Changing a minibinder against a bacterial Gcn5 family acetyltransferase

The target is a bacterial Gcn5 family acetyltransferase, with this sequence: MNIEFRELGTVEISDLVELMNNPLVRRHMPLSNDNFGVHECESFLSKKEALWTEYGYGPWAFFIDDEFAGWGGLQSEDGYPDLALVLHPNHWGIGNILYKEIVQRAFGAMKLKAISALLPVTRKSANSLLRLGFRQHGTVTLENKQFNRYLLEKPAYSRNSKN

The starting minibinder is: MLVLEEREFEIESSSGREYEFYVNFFDNSIDYESDDDDDEDEEEIERLIEAAERLFRALRRVSSGYKGREAIVEAIKAFLKRALQ

This is the structural model for those sequences.
């Protein structure tokens, strides 16, 4: 299995439309409308590309054996680099691999000090995030929906450096 | 915006309690919520969850987790439904 992080702009628009309208995907997204067509996908891509310019971080497209599998990375939300991880249901089960790479880049080369994750307030169990070391930190409102915000801080390092 | 790698379903027990279960493919875990925060059956449900998670992990090893994800969810639902009836 070959996993690649590509620039989000390389994604075929039809593939992104299909993903973003998948019912299993949409139920957890703070999207404002019922249709996510070509225009919405083009606007989405433009906004995500601007994140890279403005913040030096942003999302990638995930490809598995040259097939578009989803997108994710970091987005600016309420003052934090917020974790995005949107995987097509056909590729569920590999999200932990993608998550680990995102976090390694976030705390490594990007030198971020913390990342956030959002869960709808209607979902009360956050055990997956708690097991990853996230701690609840307030709430956020997006598109008139409330989310619990969780933070993961960069781990403390040993002062002893390697040779 | 995290899209959880999970399937959810509801089961009503013979006592009339409603449970919502979450089968999470990210870490092979099963979580639940009840419509009532009463603790009376907490130990029993936790033991049931542990058994369901063992079934889940065994099915993940065998089915390789592709189109079999629907089959895994249905098997776990059937197991939990039988135990709560």
């Amino acid at each position: 299995m070959n996993i690649e992080f590509r620039e989000l702009g390389t994604v075929e628009i039809s593939d992104l439309v299909e993903l973003m309208n998948n019912p299993l995907v949409r139920r957890h997204m703070p999207l404002s409308n019922d249709n996510f067509g070509v225009h919405e996908c083009e606007s989405f891509l433009s906004k995500k590309e601007a994140l890279w310019t403005e913040y030096g971080y942003g999302p990638w497209a995930f490809f598995i054996d040259d097939e578009f599998a989803g997108w994710g990375g970091l987005q600016s939300e309420d003052g934090y680099p917020d974790l995005a991880l949107v995987l097509h249901p056909n590729h569920w089960g590999i999200g932990n691999i993608l998550y680990k790479e995102i976090v390694q880049r976030a705390f490594g080369a990007m030198k971020l000090k913390a990342i956030s994750a959002l869960l709808p307030v209607t979902r009360k169990s956050a055990n997956s995030l708690l097991r990853l070391g996230f701690r609840q930190h307030g709430t956020v409102t997006l598109e008139n929906k409330q989310f619990n915000r969780y933070l993961l801080e960069k781990p403390a390092y040993s002062r002893n450096s390697k040779n | 915006m995290l899209v959880l790698e999970e399937r959810e379903f509801e089961i009503e027990s013979s006592s009339g309690r409603e449970y919502e279960f979450y089968v999470n493919f990210f870490d092979n875990s099963i979580d639940y919520e009840s419509d009532d925060d009463d603790d009376e059956d907490e130990e029993e449900i936790e033991r049931l969850i542990e058994a369901a998670e063992r079934l889940f992990r065994a099915l993940r090893r065998v089915s390789s987790g592709y189109k079999g994800r629907e089959a895994i969810v249905e098997a776990i639902k059937a197991f939990l439904k039988r135990a709560l009836q």

All the structures here are computed, so read every effect on binding as a prediction, not a measurement.

The first candidate makes the changes V3I and E5D, and comes out behind the starting design in the prediction. The binder's Ile3 keeps valine's backbone hydrogen bond to target Leu85, but trades contact with Val25 and Met29 for His28. In the same loop, the shorter Asp5 still bonds to the target backbone at Gly93 and Gly95 and adds Asn96, yet no longer lies against Trp92. Either shift could be the cost, and the start remains the running best.

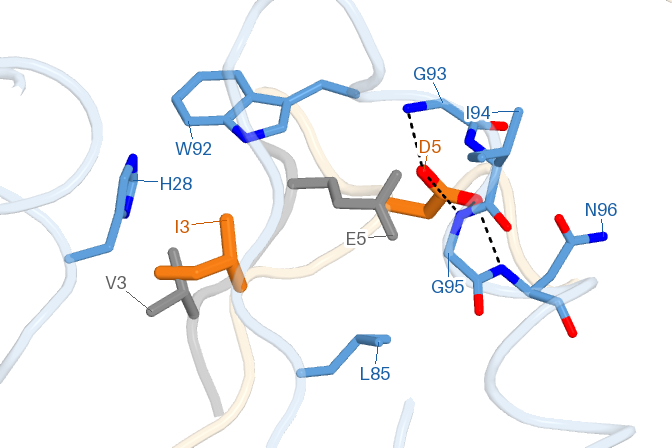
E5D and V3I are shown with old side chains in gray, new ones in orange, and target residues including His28, Leu85 and Trp92 in blue. In every panel, a dashed line is a polar contact in that particular model; the discussion ignores those that don't recur across predictions.

Next comes R69K, in the binder's second helix, which is expected to help. Like arginine, lysine hydrogen bonds to the backbone of target Asn90 and Trp92 and rests against that tryptophan. Both offer a positive tip suited to backbone carbonyls, and the contacts do not explain the preference. This becomes the running best.

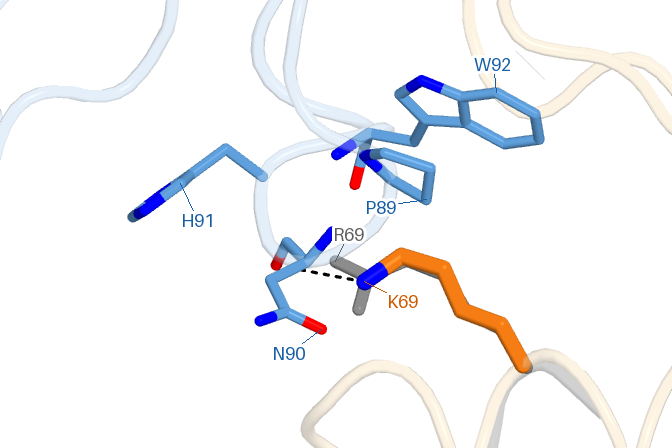
R69K appears beside target Pro89, Asn90, His91 and Trp92.

Pairing E5D with E8D gives a large predicted loss. In the running best, the binder's Glu5 touches target Leu87 and Trp92 and bonds to the backbone of Gly93 and Gly95, while Glu8, on the first strand, forms a salt bridge with target Arg27. Aspartate keeps the charge with less reach, which may matter, but the model cannot place this candidate reliably enough to tell.

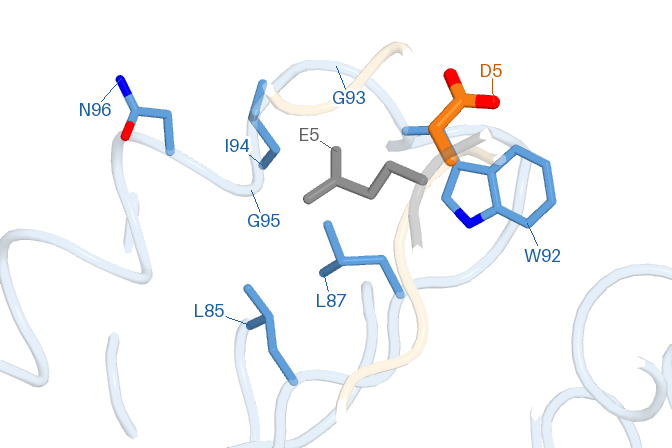
E5D is shown with target Leu87, Trp92, Gly93 and Gly95.

With E6Q, Y22Q and F26L, the binder is much less likely to bind, by the model. Target Arg123 loses both its salt bridge to Glu6 and its contact with Tyr22, and the glutamines now on those binder strands only graze the target. The binder's loop residue Phe26 spans target Gly95, Asn96, Tyr99 and Leu132, whereas leucine meets only Gly95. Lost charge pairing and lost aromatic surface may both contribute.

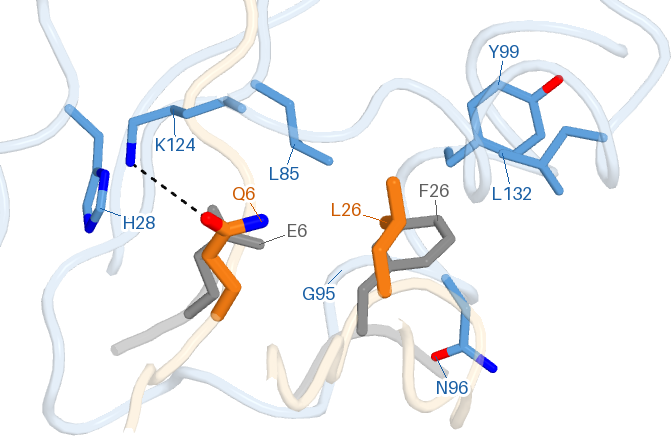
F26L and E6Q are drawn with target His28, Gly95, Tyr99 and Leu132.

S29F and Y66L together come out ahead in the prediction. On the binder's third strand, Phe29 replaces serine's hydrogen bond to target Arg131 with packing, plausibly because an aromatic ring sits well against arginine. In the second helix, Leu66 keeps tyrosine's contact with target Pro89 but gives up Leu24 and Asn90. Elsewhere, the binder's Met1 gains target Trp71 and its Glu8 loses the bridge to Arg27. Neither change can be credited alone, and both join the running best.

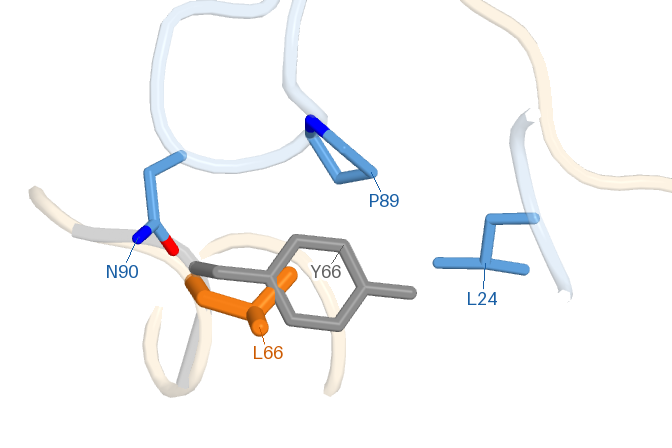
Y66L is shown near target Leu24, Pro89 and Asn90.

The combination of M1I and F26L is expected to hurt badly. The binder's Met1 nestles against target Met29, Trp71 and Val86 and makes a backbone hydrogen bond with Leu85. The stiffer, branched isoleucine keeps only Met29. Binder Leu26 touches target Gly95 and Asn96 but misses Leu85, Tyr99 and Leu132, which phenylalanine reaches. Both changes appear to leave hydrophobic surface uncovered.

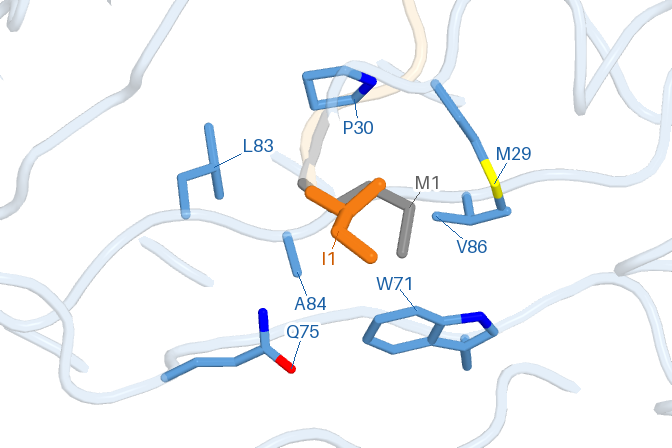
M1I appears among target Met29, Pro30, Trp71 and Val86.

On its own, E33D leaves the prediction about level. Glu33, on the binder's third strand, hydrogen bonds to the backbone of target Lys124 and Ser125. Aspartate drops those bonds while staying against Lys124, which suggests they add little. The running best keeps glutamate.

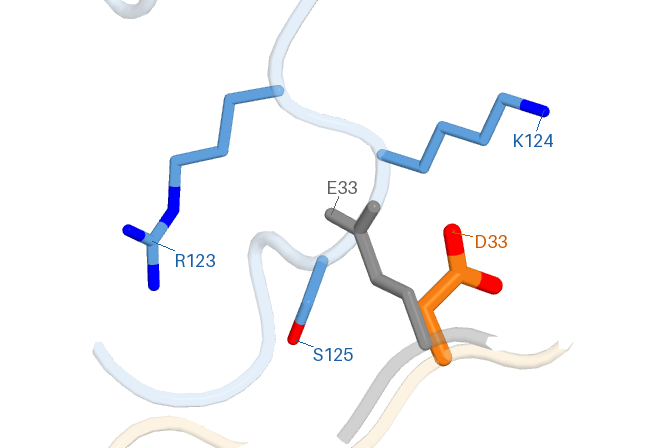
E33D is drawn beside target Arg123, Lys124 and Ser125.

The candidate carrying I30V is about as likely to bind as the running best, by the model. Neither side chain at this third-strand position has lasting contact with the target, so trimming a methyl group plausibly matters little. The binder's Glu33 picks up some packing with target Ser125, but the change is not kept.

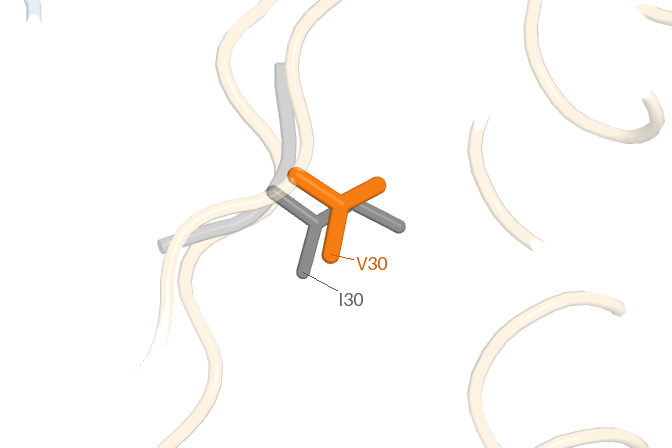
I30V is shown with no target residue close enough to draw.

V3Y, in the binder's opening loop, also makes no clear difference to the prediction. Tyrosine keeps valine's contacts with target His28 and Val86 but loses Val25 and the backbone bond to Leu85. The binder's Met1 also lets go of target Met29, Trp71 and Leu85. The contacts do not explain why so much loss is tolerated, and Val3 stays.

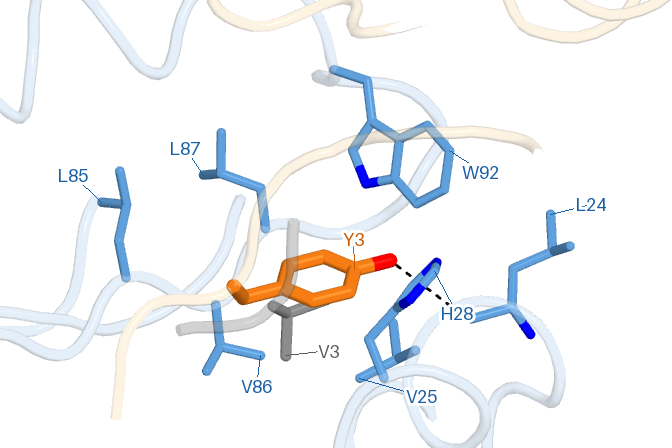
V3Y appears with target Val25, His28, Leu85 and Val86.

Making E5S and F25W together brings a predicted loss. The binder's Ser5 hydrogen bonds to target Trp92 but lacks glutamate's bonds to the Gly93 and Gly95 backbone. In another binder loop, Trp25 leans on Trp92 as phenylalanine does. Met1 also shifts, leaving target Met29, Trp71 and Leu85 for Leu31 and Phe147. Serine may be too short, though the bulkier ring could share the blame.

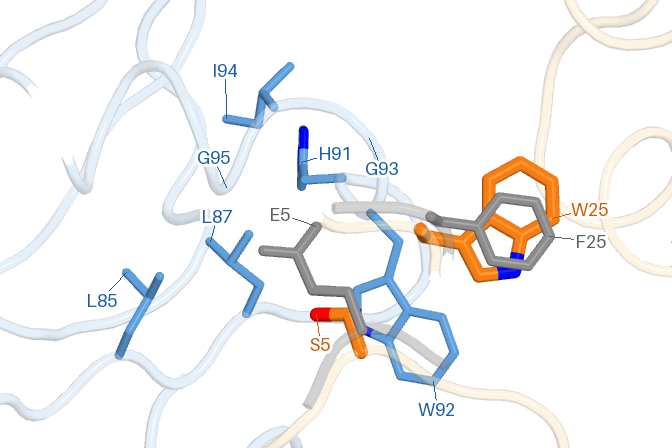
E5S and F25W are shown around target Trp92, Gly93 and Gly95.

A candidate with E5D, R7Y and K69P falls behind in the prediction. The binder's Asp5 holds target Trp92 and Gly93 but loses Gly95. On the first strand, Tyr7 replaces a positive charge near target Arg27 with a hydrogen bond to it, which looks favorable. Binder Pro69, however, touches target Leu24 and Trp92 without lysine's bonds to the Asn90 and Trp92 backbone. The lost hydrogen bonds may outweigh anything tyrosine adds.

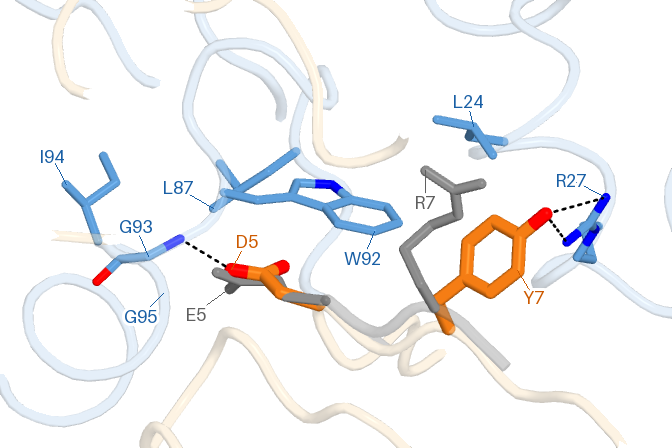
E5D and R7Y are drawn with target Leu24, Arg27, Trp92 and Gly93.

R7I, E33D and V73A produce a predicted gain. The binder's Arg7 lies against target Leu24 and Trp92 but brings its charge close to Arg27, whereas neutral isoleucine just brushes Trp92. Asp33 again keeps only its contact with target Lys124, and binder Asp31 loses hold of Asn127. Position 73, in the second helix, has no consistent target contact either way. Since E33D alone makes little difference, relief of charge repulsion is a reasonable guess, though V73A may contribute. All three enter the running best.

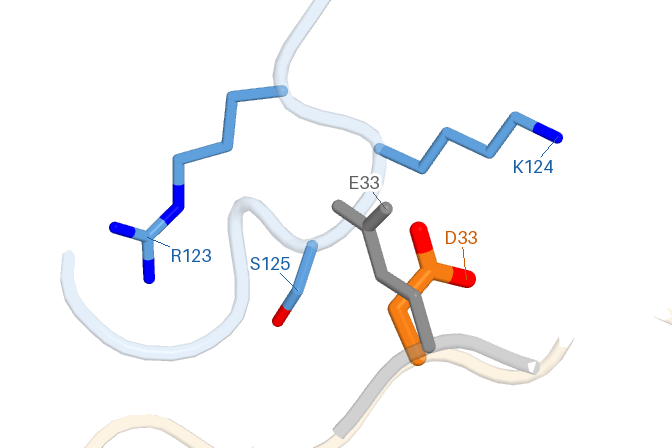
E33D is shown next to target Arg123, Lys124 and Ser125.

Combining L4V, E5K and L66V makes the design far less likely to bind, by the model. In the running best, Leu4 contacts target His28 and Leu119, Leu66 contacts target Pro89 and Asn90, and Glu5 bonds to the target's Gly93 backbone. No dependable bound arrangement emerges for the candidate. The valines may fall short, and lysine's charged tip cannot accept hydrogen bonds as glutamate's can.

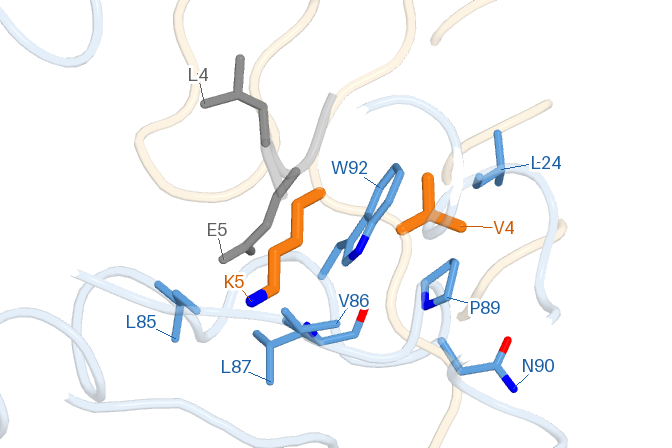
E5K and L4V are laid onto the earlier design's pose, with target Leu85, Val86, Leu87 and Trp92.

E5D with F25S comes out far behind in the prediction. The binder's Glu5 and Phe25 both rest against target Trp92, so shortening one and removing the other's ring may strip away much of that contact. This remains an inference, because the model is unsure where the candidate sits.

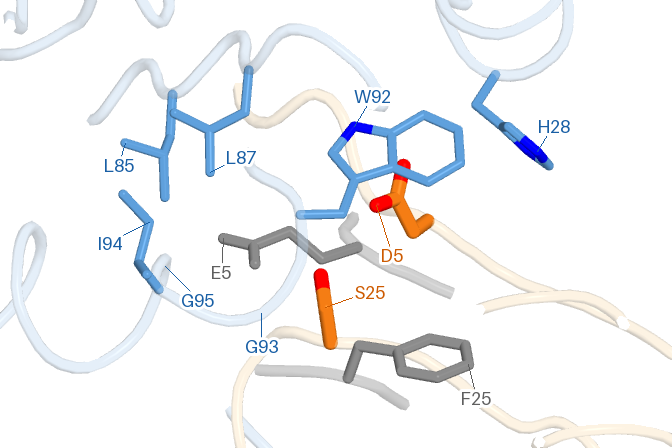
E5D and F25S appear with target His28, Trp92, Gly93 and Gly95.

For E5D, D27A and F29Y, the result is a large predicted loss. Besides shortening Glu5, these changes remove the charge that the binder's loop residue Asp27 pairs with target Arg131, and add a hydroxyl to the ring lying against that arginine. The modeled placement is too uncertain to reveal new contacts or single out a cause.

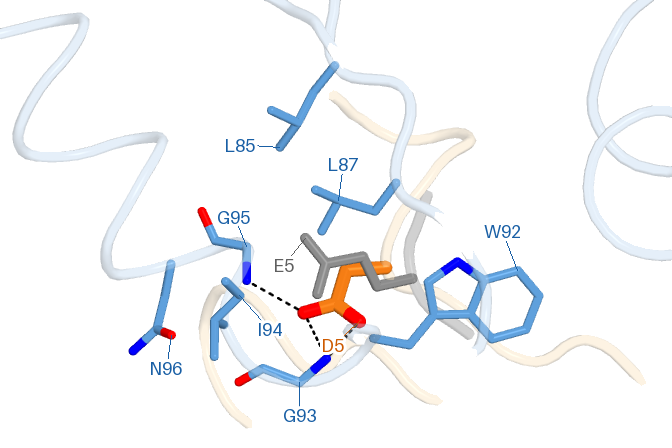
E5D is drawn near target Trp92, Gly93, Gly95 and Asn96.

The overall best design carries R7I, S29F, E33D, Y66L, R69K and V73A. It comes out far ahead of the start in the prediction, and its interface is modeled with confidence.

Its sequence is: MLVLEEIEFEIESSSGREYEFYVNFFDNFIDYDSDDDDDEDEEEIERLIEAAERLFRALRRVSSGLKGKEAIAEAIKAFLKRALQ

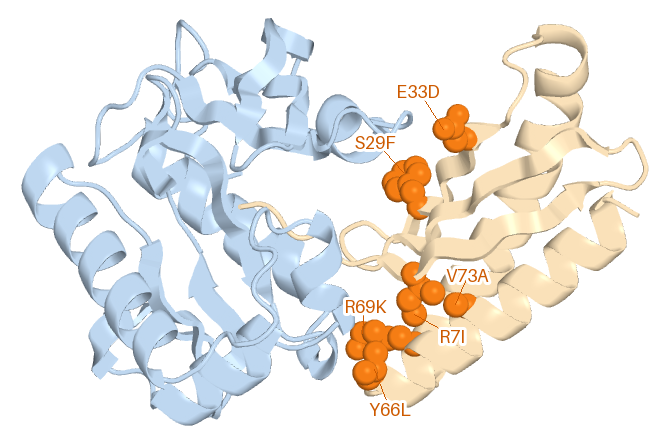
The whole final complex shows the target in pale blue, the binder in pale orange, and side chains that differ from the start as orange spheres.

The predictions favor a binder whose hydrophobic opening stretch, Met1 through Leu4, pairs its backbone with target Leu85 and covers nearby residues such as Pro30, Leu83 and Val86. Binder position 3 tolerates tyrosine. Around target Trp92, they favor a long acidic side chain at 5, phenylalanine at 25, and lysine over arginine at 69, the only gain traced to a single change. The binder's Phe26 supplies a broad ring for target Tyr99 and Leu132, and its Leu66 gives target Pro89 a nonpolar partner.

Target Arg123 and Arg131 each appear to suit acidic and aromatic partners together: binder Glu6 and Tyr22 for the former, and Asp27, Asp31 and Phe29 for the latter. An uncharged residue at binder position 7 may be preferable near target Arg27, while positions 30 and 33 accept conservative trimming.

The predictions argue most consistently against replacing the binder's Glu5. Every candidate that does so falls behind, even with aspartate, although each also carries other changes. With the same caveat, they disfavor shrinking Phe25 or Phe26, putting a branched residue in place of Met1, and removing the acids that face target Arg123 and Arg131.